# Designing a nanobody against FilI

The target was the methanogenesis regulatory histidine kinase FilI of *Methanothrix harundinacea*.

Target sequence: RDRLLSASAAASYSLLVNYDIDQIIIDVLQLLGEAVEADRAYIFENQTVDGEVLMSQRYEWTKGEVEPQINNPVLQSLPYHPDSSTFYEIISRGRPYVGLVKDLPESERAYLAPQGIVSILIVPIFVEDRLWGFIGFDDCHRERFWSNGEISVLQVAAGSIGGAFIR

Starting nanobody, numbered sequentially along the chain: DVQLVESGGGLVQPGGSLRLSCAASGFTFSRYYVGWFRQAPGKEREFIGAISTSGGSTYYAVSEKGRFTISRDNSKNTLYLQMNSLRPEDTAVYYCAASYYWTDYSDYDYWGQGTLVTVSS

Folding the sequences together gives this model.
């Protein structure tokens, strides 16, 4: 917990003072991912195409030998499927999406299980009151429990990331 | 209508044991993470622990120190809390709750009415 608070503060400071947004985001993902002991940390960006909201993975950090997903074409222009999934409804309201992959709806398991994800935490990123995208954290080894303290700190970090994208 | 109904509370002497039950109805119990909370008079509600949808994983707050066991029976839509080695500081109203999330986050979706446990010498 103490390590996560320190990492969040350092991430927020880096986002405030540096101008190379792409490199800073990668450094922030590493800092946060290591602090929560995740196997992957990543950011997805939303885009609207013909009135449909799609998500695409833009940034990733991986721990050690965990297989990267940054070049996985399945994770580009991916629809939320709001009629068959509650994911968009949950995160668009500012709520974190948290759970064990085995317990998630089939529509989400189809994309998450092949990545080797066992436990997932998703925190929405808002820019000017719009759901810009989200930051996510994977545990690929354990049915990891995500505490309220961890989620709260990561929600603050997501806000800082959203602020950096405004600039 | 969604209901979570706790039972099994009562008066017990220090060092004793109690088993609480929580009967669920009105929602698909097996799709939810379920857990136990308690609230002593004048204190904030405290997370005790939670169990995954299948019962394969459990999480306990450090404060219970191995005295409590959470289990579930999805065929009976029931959550259980076995409490051993009870102490006067365990005196509280005990609540079961259901969440779509695997977390101790206080915004659980459904809550029971509570059952009183009194530990008194």
């Amino acid at each position: 917990r103490d390590r996560l608070l320190s990492a969040s503060a350092a991430a927020s400071y880096s986002l405030l003072v540096n101008y190379d947004i792409d490199q800073i985001i990668i450094d922030v993902l590493q800092l946060l991912g290591e602090a929560v002991e995740a196997d992957r940390a990543y950011i997805f960006e939303n885009q609207t195409v013909d009135g449909e909201v799609l998500m695409s993975q833009r940034y990733e950090w991986t721990k050690g030998e965990v297989e990267p997903q940054i070049n996985n074409p399945v994770l580009q222009s991916l629809p939320y499927h709001p009629d068959s999934s509650t994911f968009y409804e949950i995160i668009s309201r500012g709520r974190p999406y948290v759970g064990l992959v085995k317990d998630l709806p089939e529509s989400e398991r189809a994309y998450l299980a092949p990545q080797g994800i066992v436990s997932i935490l998703i925190v929405p990123i808002f820019v000017e009151d719009r759901l810009w995208g989200f930051i996510g954290f994977d545990d690929c080894h354990r049915e990891r429990f995500w505490s309220n303290g961890e989620i709260s700190v990561l929600q603050v970090a997501a806000g800082s990331i959203g602020g950096a994208f405004i600039r | 209508d969604v209901q979570l109904v706790e039972s099994g509370g009562g008066l017990v002497q220090p060092g004793g044991s109690l088993r609480l039950s929580c009967a669920a109805s009105g929602f698909t119990f097996s799709r939810y993470y379920v857990g136990w909370f308690r609230q002593a008079p004048g204190k904030e509600r405290e997370f005790i622990g939670a169990i995954s949808t299948s019962g394969g994983s459990t999480y306990y707050a450090v404060s219970e120190k191995g005295r409590f066991t959470i289990s579930r029976d999805n065929s009976k839509n029931t959550l259980y809390l076995q409490m051993n080695s009870l102490r006067p500081e365990d005196t509280a109203v005990y609540y079961c709750a259901a969440s779509y999330y695997w977390t101790d986050y206080s915004d659980y979706d459904y809550w029971g009415q509570g059952t009183l446990v009194t530990v008194s010498s």

Every structure and effect on binding described here was computed, not measured.

## 1. Tyr59Val + Tyr101Met + Trp102Leu

The Tyr59Val + Tyr101Met + Trp102Leu mutant was predicted to bind worse than the starting nanobody, which remained the current lead. Aromatic side chains in CDR2 and CDR3 had become aliphatic ones, but neither design had a reliable pose from which to explain the loss.

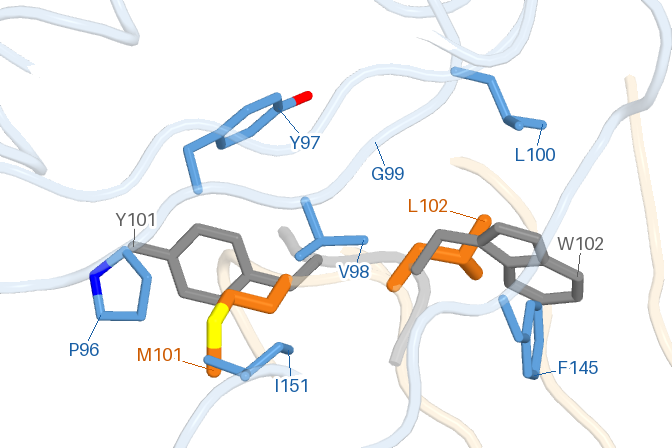
Trp102Leu and Tyr101Met (old side chains gray, new ones orange) are shown with target residues in blue, including Val98, Leu100 and Phe145. Dashes in these pictures mark polar contacts in a single prediction; the description keeps to bonds found in a majority of the models.

## 2. Tyr33Ala + Ser57Arg + Ser106Tyr

When Tyr33Ala + Ser57Arg + Ser106Tyr was introduced, predicted binding stayed about the same. CDR1 lost a ring, CDR2 gained a positive charge and CDR3 gained a ring. The binder's placement remained uncertain, and nothing was carried forward.

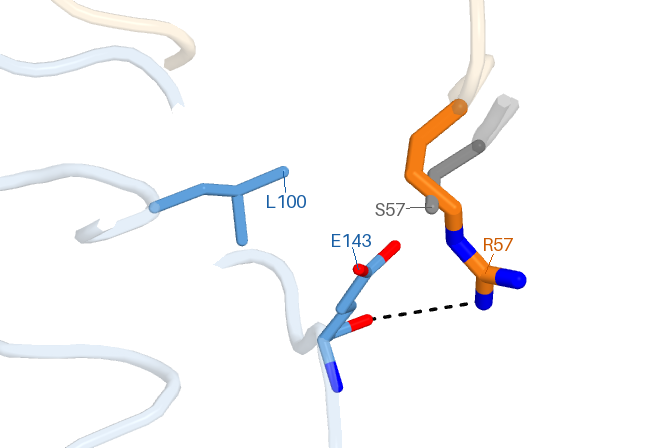
Ser57Arg is shown with target Leu100 and Glu143.

## 3. Tyr33Ala + Ser57Arg

The thing to know about Tyr33Ala + Ser57Arg is that it weakened the predicted interaction, so it was dropped. Again there was no dependable pose. However, mutant 2 differed only by also carrying Ser106Tyr, which suggested that the tyrosine had offset the cost of this pair.

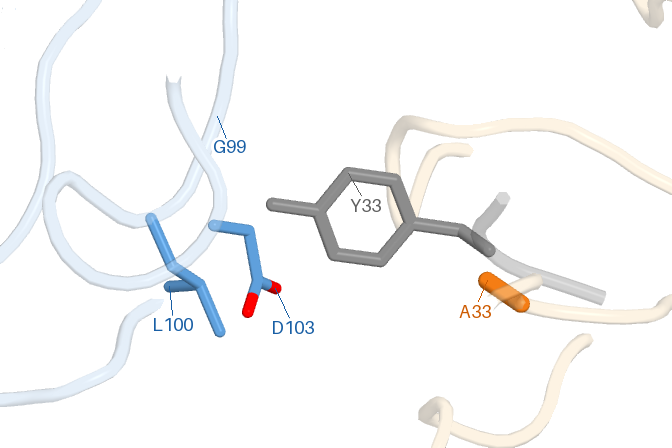
Tyr33Ala is shown with target Gly99, Leu100 and Asp103.

## 4. Tyr59Thr + Trp102Tyr + Asp104Met

Carrying Tyr59Thr + Trp102Tyr + Asp104Met, the binder was expected to bind worse than the current lead. The changes shrank aromatic residues in CDR2 and CDR3 and removed a CDR3 charge. With no settled pose the cause stayed unknown, and the starting design was kept.

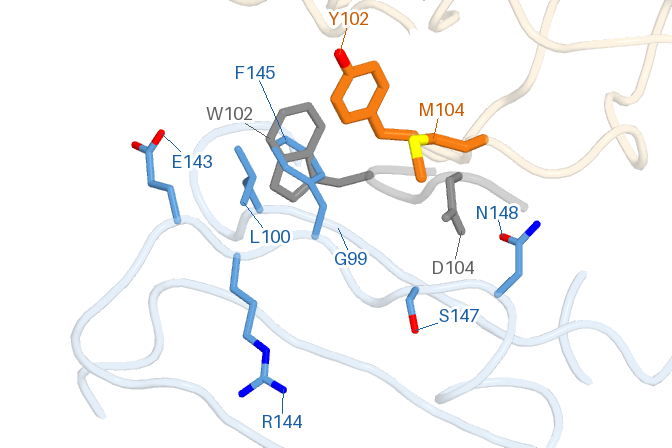
Trp102Tyr and Asp104Met are shown with target residues including Leu100, Phe145 and Asn148.

## 5. Tyr33Thr + Tyr100Arg + Ser106Tyr

Following Tyr33Thr + Tyr100Arg + Ser106Tyr, the complex showed greatly improved predicted binding, and this mutant became the current lead.

A defined pose emerged. In CDR3, Tyr106 lay against target Arg95, Pro96 and Val98 and hydrogen-bonded to the Pro96 backbone. A tyrosine ring can cover nonpolar surface that serine cannot reach, which plausibly helped. Binder Thr33 in CDR1 and Arg100 in CDR3 made no stable contacts, but removing their tyrosines could also have mattered, so the gain belonged to the set.

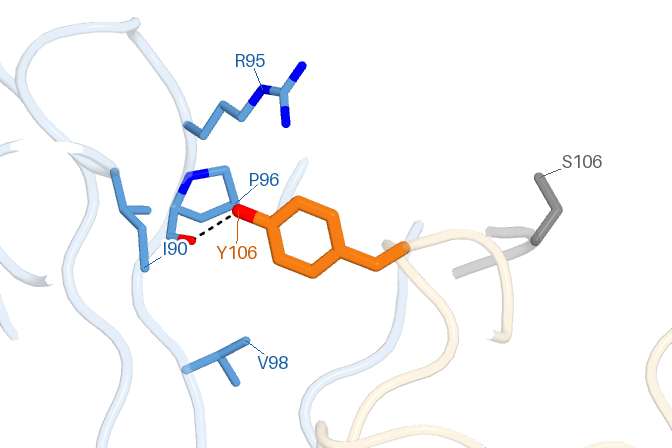
Ser106Tyr is shown with target Ile90, Arg95, Pro96 and Val98, with the old binder overlaid on the new pose.

## 6. Thr33His

The binder was altered by Thr33His, and its modelled grip stayed much as it was. Unlike threonine, the longer histidine reached from CDR1 to hydrogen-bond with target Asp103. Meanwhile, binder Thr53 and Ser54 lost their hydrogen bonds to target Asp103 and Lys102, respectively. Gain and loss may have cancelled, and the change was not kept.

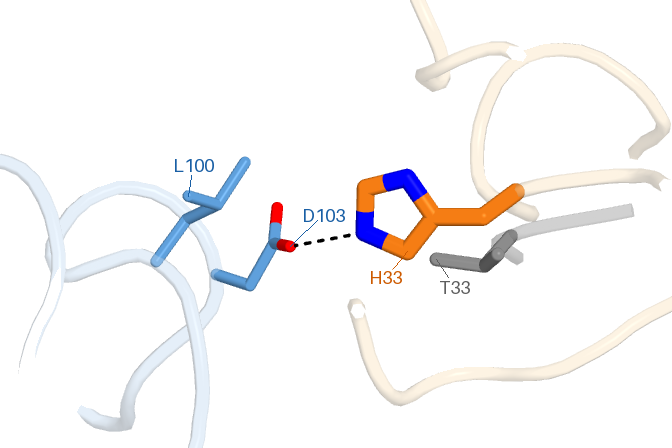
Thr33His is shown with target Leu100 and Asp103.

## 7. Thr33Ala + Ser57Thr

The Thr33Ala + Ser57Thr mutant was predicted to bind about as well as the current lead and did not replace it. Binder position 33 made no lasting contact either way. In CDR2, Thr57 preserved serine's packing and hydrogen bond with target Glu143, consistent with both side chains offering a hydroxyl to that carboxylate.

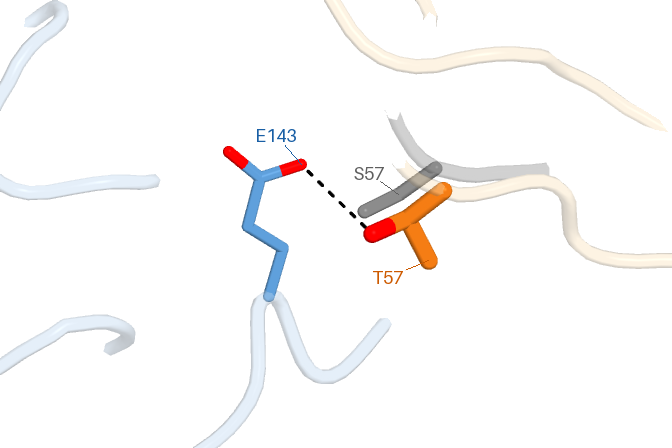
Ser57Thr is shown with target Glu143.

## 8. Thr33Ala + Tyr101Leu

With Thr33Ala + Tyr101Leu introduced, predicted binding weakened, and the pair was discarded. In CDR3, Tyr101 had only grazed target Ile90 and Val98. Leu101 packed against Val98, but binder Tyr106 lost its own packing there, and binder Ser57 shifted its hydrogen bond to the backbone of target Glu143. Since mutant 7 had tolerated Ala33, leucine was the likelier cause, although it was not tested alone.

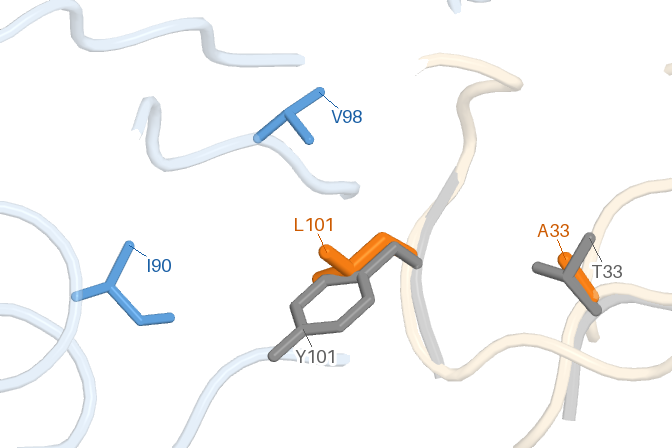
Tyr101Leu and Thr33Ala are shown with target Ile90 and Val98.

## 9. Arg100Gln

The point about Arg100Gln is that it left the predicted interaction essentially alone. Neither side chain at this CDR3 position engaged the target consistently, so the positive charge appeared dispensable. Binder Tyr106 lost its packing against target Val98 at no evident cost. The current lead stood.

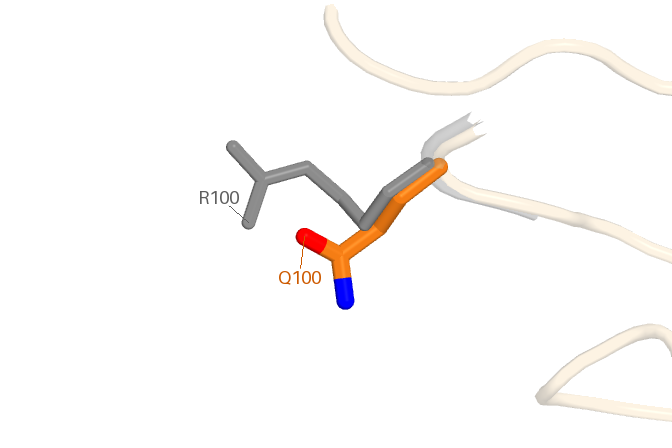
Arg100Gln is shown, with no target residue near enough to draw.

## 10. Thr33His + Val62Asp + Arg100Lys

Carrying Thr33His + Val62Asp + Arg100Lys, the binder was predicted to bind better than the current lead and took its place.

Binder His33 again hydrogen-bonded to target Asp103, which binder Lys100 now brushed. Framework position 62 made no stable contact before or after. Binder Tyr106 gained a hydrogen bond to the backbone of target Val98, while Ser52, Thr53 and Ser54 in CDR2 lost theirs to target Glu143, Asp103 and Lys102. Histidine alone had been neutral, so the improvement apparently needed at least one of the other changes.

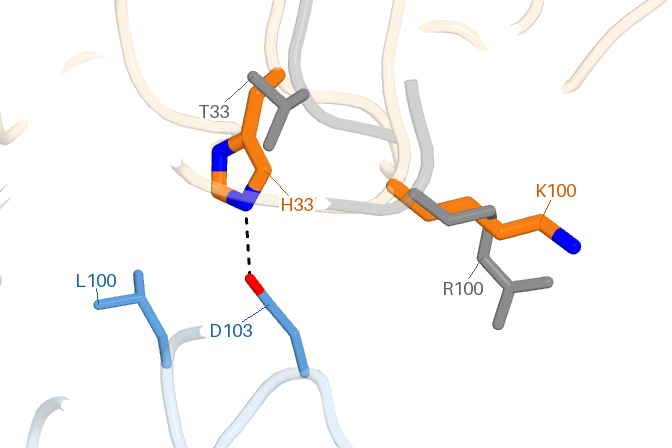
Thr33His and Arg100Lys are shown with target Leu100 and Asp103.

## 11. His33Ala + Val34Met + Lys100Arg

Following His33Ala + Val34Met + Lys100Arg, the complex showed impaired predicted binding, and the current lead was retained. Binder positions 33 and 100 both lost touch with target Asp103, and binder Tyr106 lost its bond to the backbone of target Val98. Met34 in CDR1, like valine, made no lasting contact. Binder Thr53 and Ser54 regained their hydrogen bonds, but that seemed insufficient to compensate.

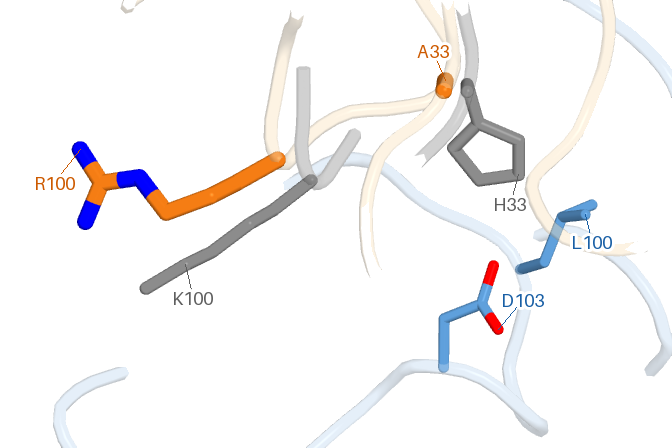
His33Ala and Lys100Arg are shown with target Leu100 and Asp103.

## 12. Tyr59Trp + Trp102Leu + Tyr106Phe

The binder was altered by Tyr59Trp + Trp102Leu + Tyr106Phe, and its modelled grip loosened greatly. The set was rejected.

In CDR3, Trp102 had rested against target Leu100 and Phe145 and hydrogen-bonded to the Glu143 backbone. Leucine, lacking the indole ring and its NH, instead met target Arg144 and Phe145 and made a backbone hydrogen bond with Trp146. Binder Phe106 packed against target Arg95, Pro96 and Val98 without tyrosine's hydrogen bonds.

In CDR2, the larger Trp59 spread beyond target Phe145 to Glu143 and Arg144. Binder Ser57 lost its bond to target Glu143, and binder Asp104 its packing against target Ser147 and Asn148. The new contacts apparently could not replace the old, though no single change could be blamed.

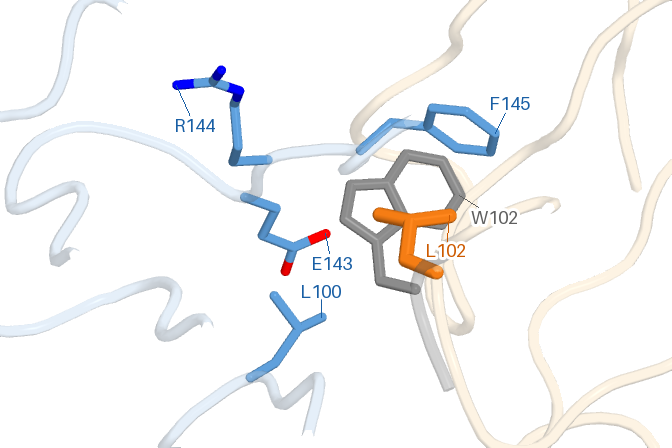
Trp102Leu is shown with target Leu100, Glu143, Arg144 and Phe145.

## 13. Arg31Asp + Val34Met + Asp107Glu

The Arg31Asp + Val34Met + Asp107Glu mutant was predicted to bind slightly better and became the current lead. None of these CDR1 and CDR3 positions held a target contact before or after. Elsewhere, binder Ala50, Tyr59 and Trp102 gained packing against target Phe145, Ser147 and Glu143, respectively, while binder Tyr105 lost packing against target Gln155. The benefit was presumably indirect.

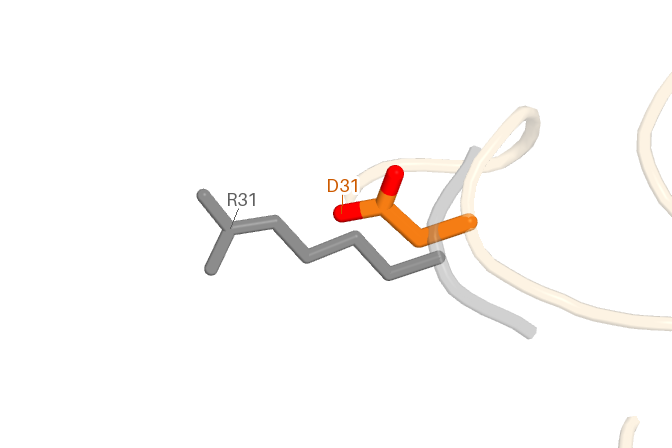
Arg31Asp is shown, with no target residue near enough to draw.

## 14. Asp31Arg + Thr53Asp + Ser54Arg

When Asp31Arg + Thr53Asp + Ser54Arg was introduced, predicted binding stayed about the same, and the changes were not kept. In CDR2, Thr53 had only skimmed target Lys102. Asp53 formed a salt bridge with it but also approached target Asp103, so repulsion may have offset attraction. Neither new arginine found a steady partner, and binder Trp102 lost its packing against target Glu143.

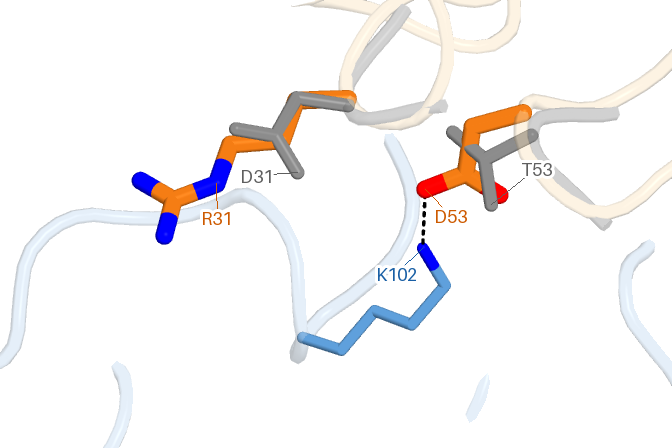
Thr53Asp and Asp31Arg are shown with target Lys102.

## 15. Asp31Ser + Thr53Asp + Tyr106Trp

The thing to know about Asp31Ser + Thr53Asp + Tyr106Trp is that it left predicted binding about level, so the current lead stayed. Binder Ser31 made no stable contact, and Asp53 again met the opposing charges of target Lys102 and Asp103. Binder Trp106 lay against target Arg95 and Pro96, giving up tyrosine's hydrogen bonds and Val98 packing. In this combination, a larger ring seemed an adequate substitute.

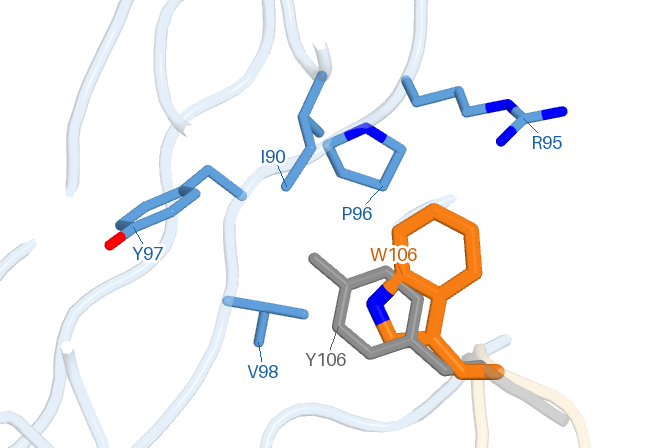
Tyr106Trp is shown with target residues including Arg95, Pro96 and Val98.

## The final design and what the predictions favored

Mutant 13 was the best overall, with a confidently modelled interface and far better predicted binding than the start. It carried Arg31Asp + Tyr33His + Val34Met + Val62Asp + Tyr100Lys + Ser106Tyr + Asp107Glu.

Final sequence: DVQLVESGGGLVQPGGSLRLSCAASGFTFSDYHMGWFRQAPGKEREFIGAISTSGGSTYYADSEKGRFTISRDNSKNTLYLQMNSLRPEDTAVYYCAASKYWTDYYEYDYWGQGTLVTVSS

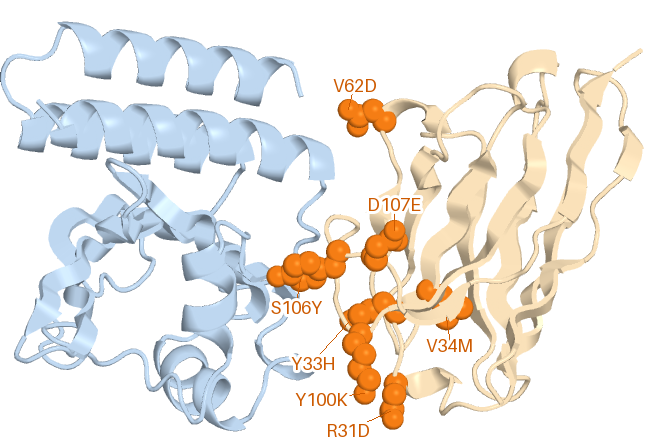
The final complex is shown with the target pale blue, the binder pale orange and side chains that differ from the start as orange spheres.

CDR3 carried most of the interface. The predictions favored an aromatic residue at binder position 106, beside target Pro96 and Val98, and retention of Trp102 against target Leu100, Glu143 and Phe145. Between them, binder Thr103 and Asp104 hydrogen-bonded to the backbones of target Trp146 and Asn148, while binder Tyr105 covered target Pro96 and Ile151.

Around this core, binder Phe47, Ala50 and Tyr59 offered nonpolar surface to target Phe145. The favored designs had a small hydroxyl side chain at position 57 for target Glu143, and His33 for target Asp103, although histidine helped only in the set with Asp62 and Lys100.

The predictions argued against combinations that replaced binder Tyr101, or Tyr59 and Trp102 together, even when new contacts formed. They also showed no gain from sets placing an acid at binder position 53, where the target's Lys102 came with an acidic neighbor.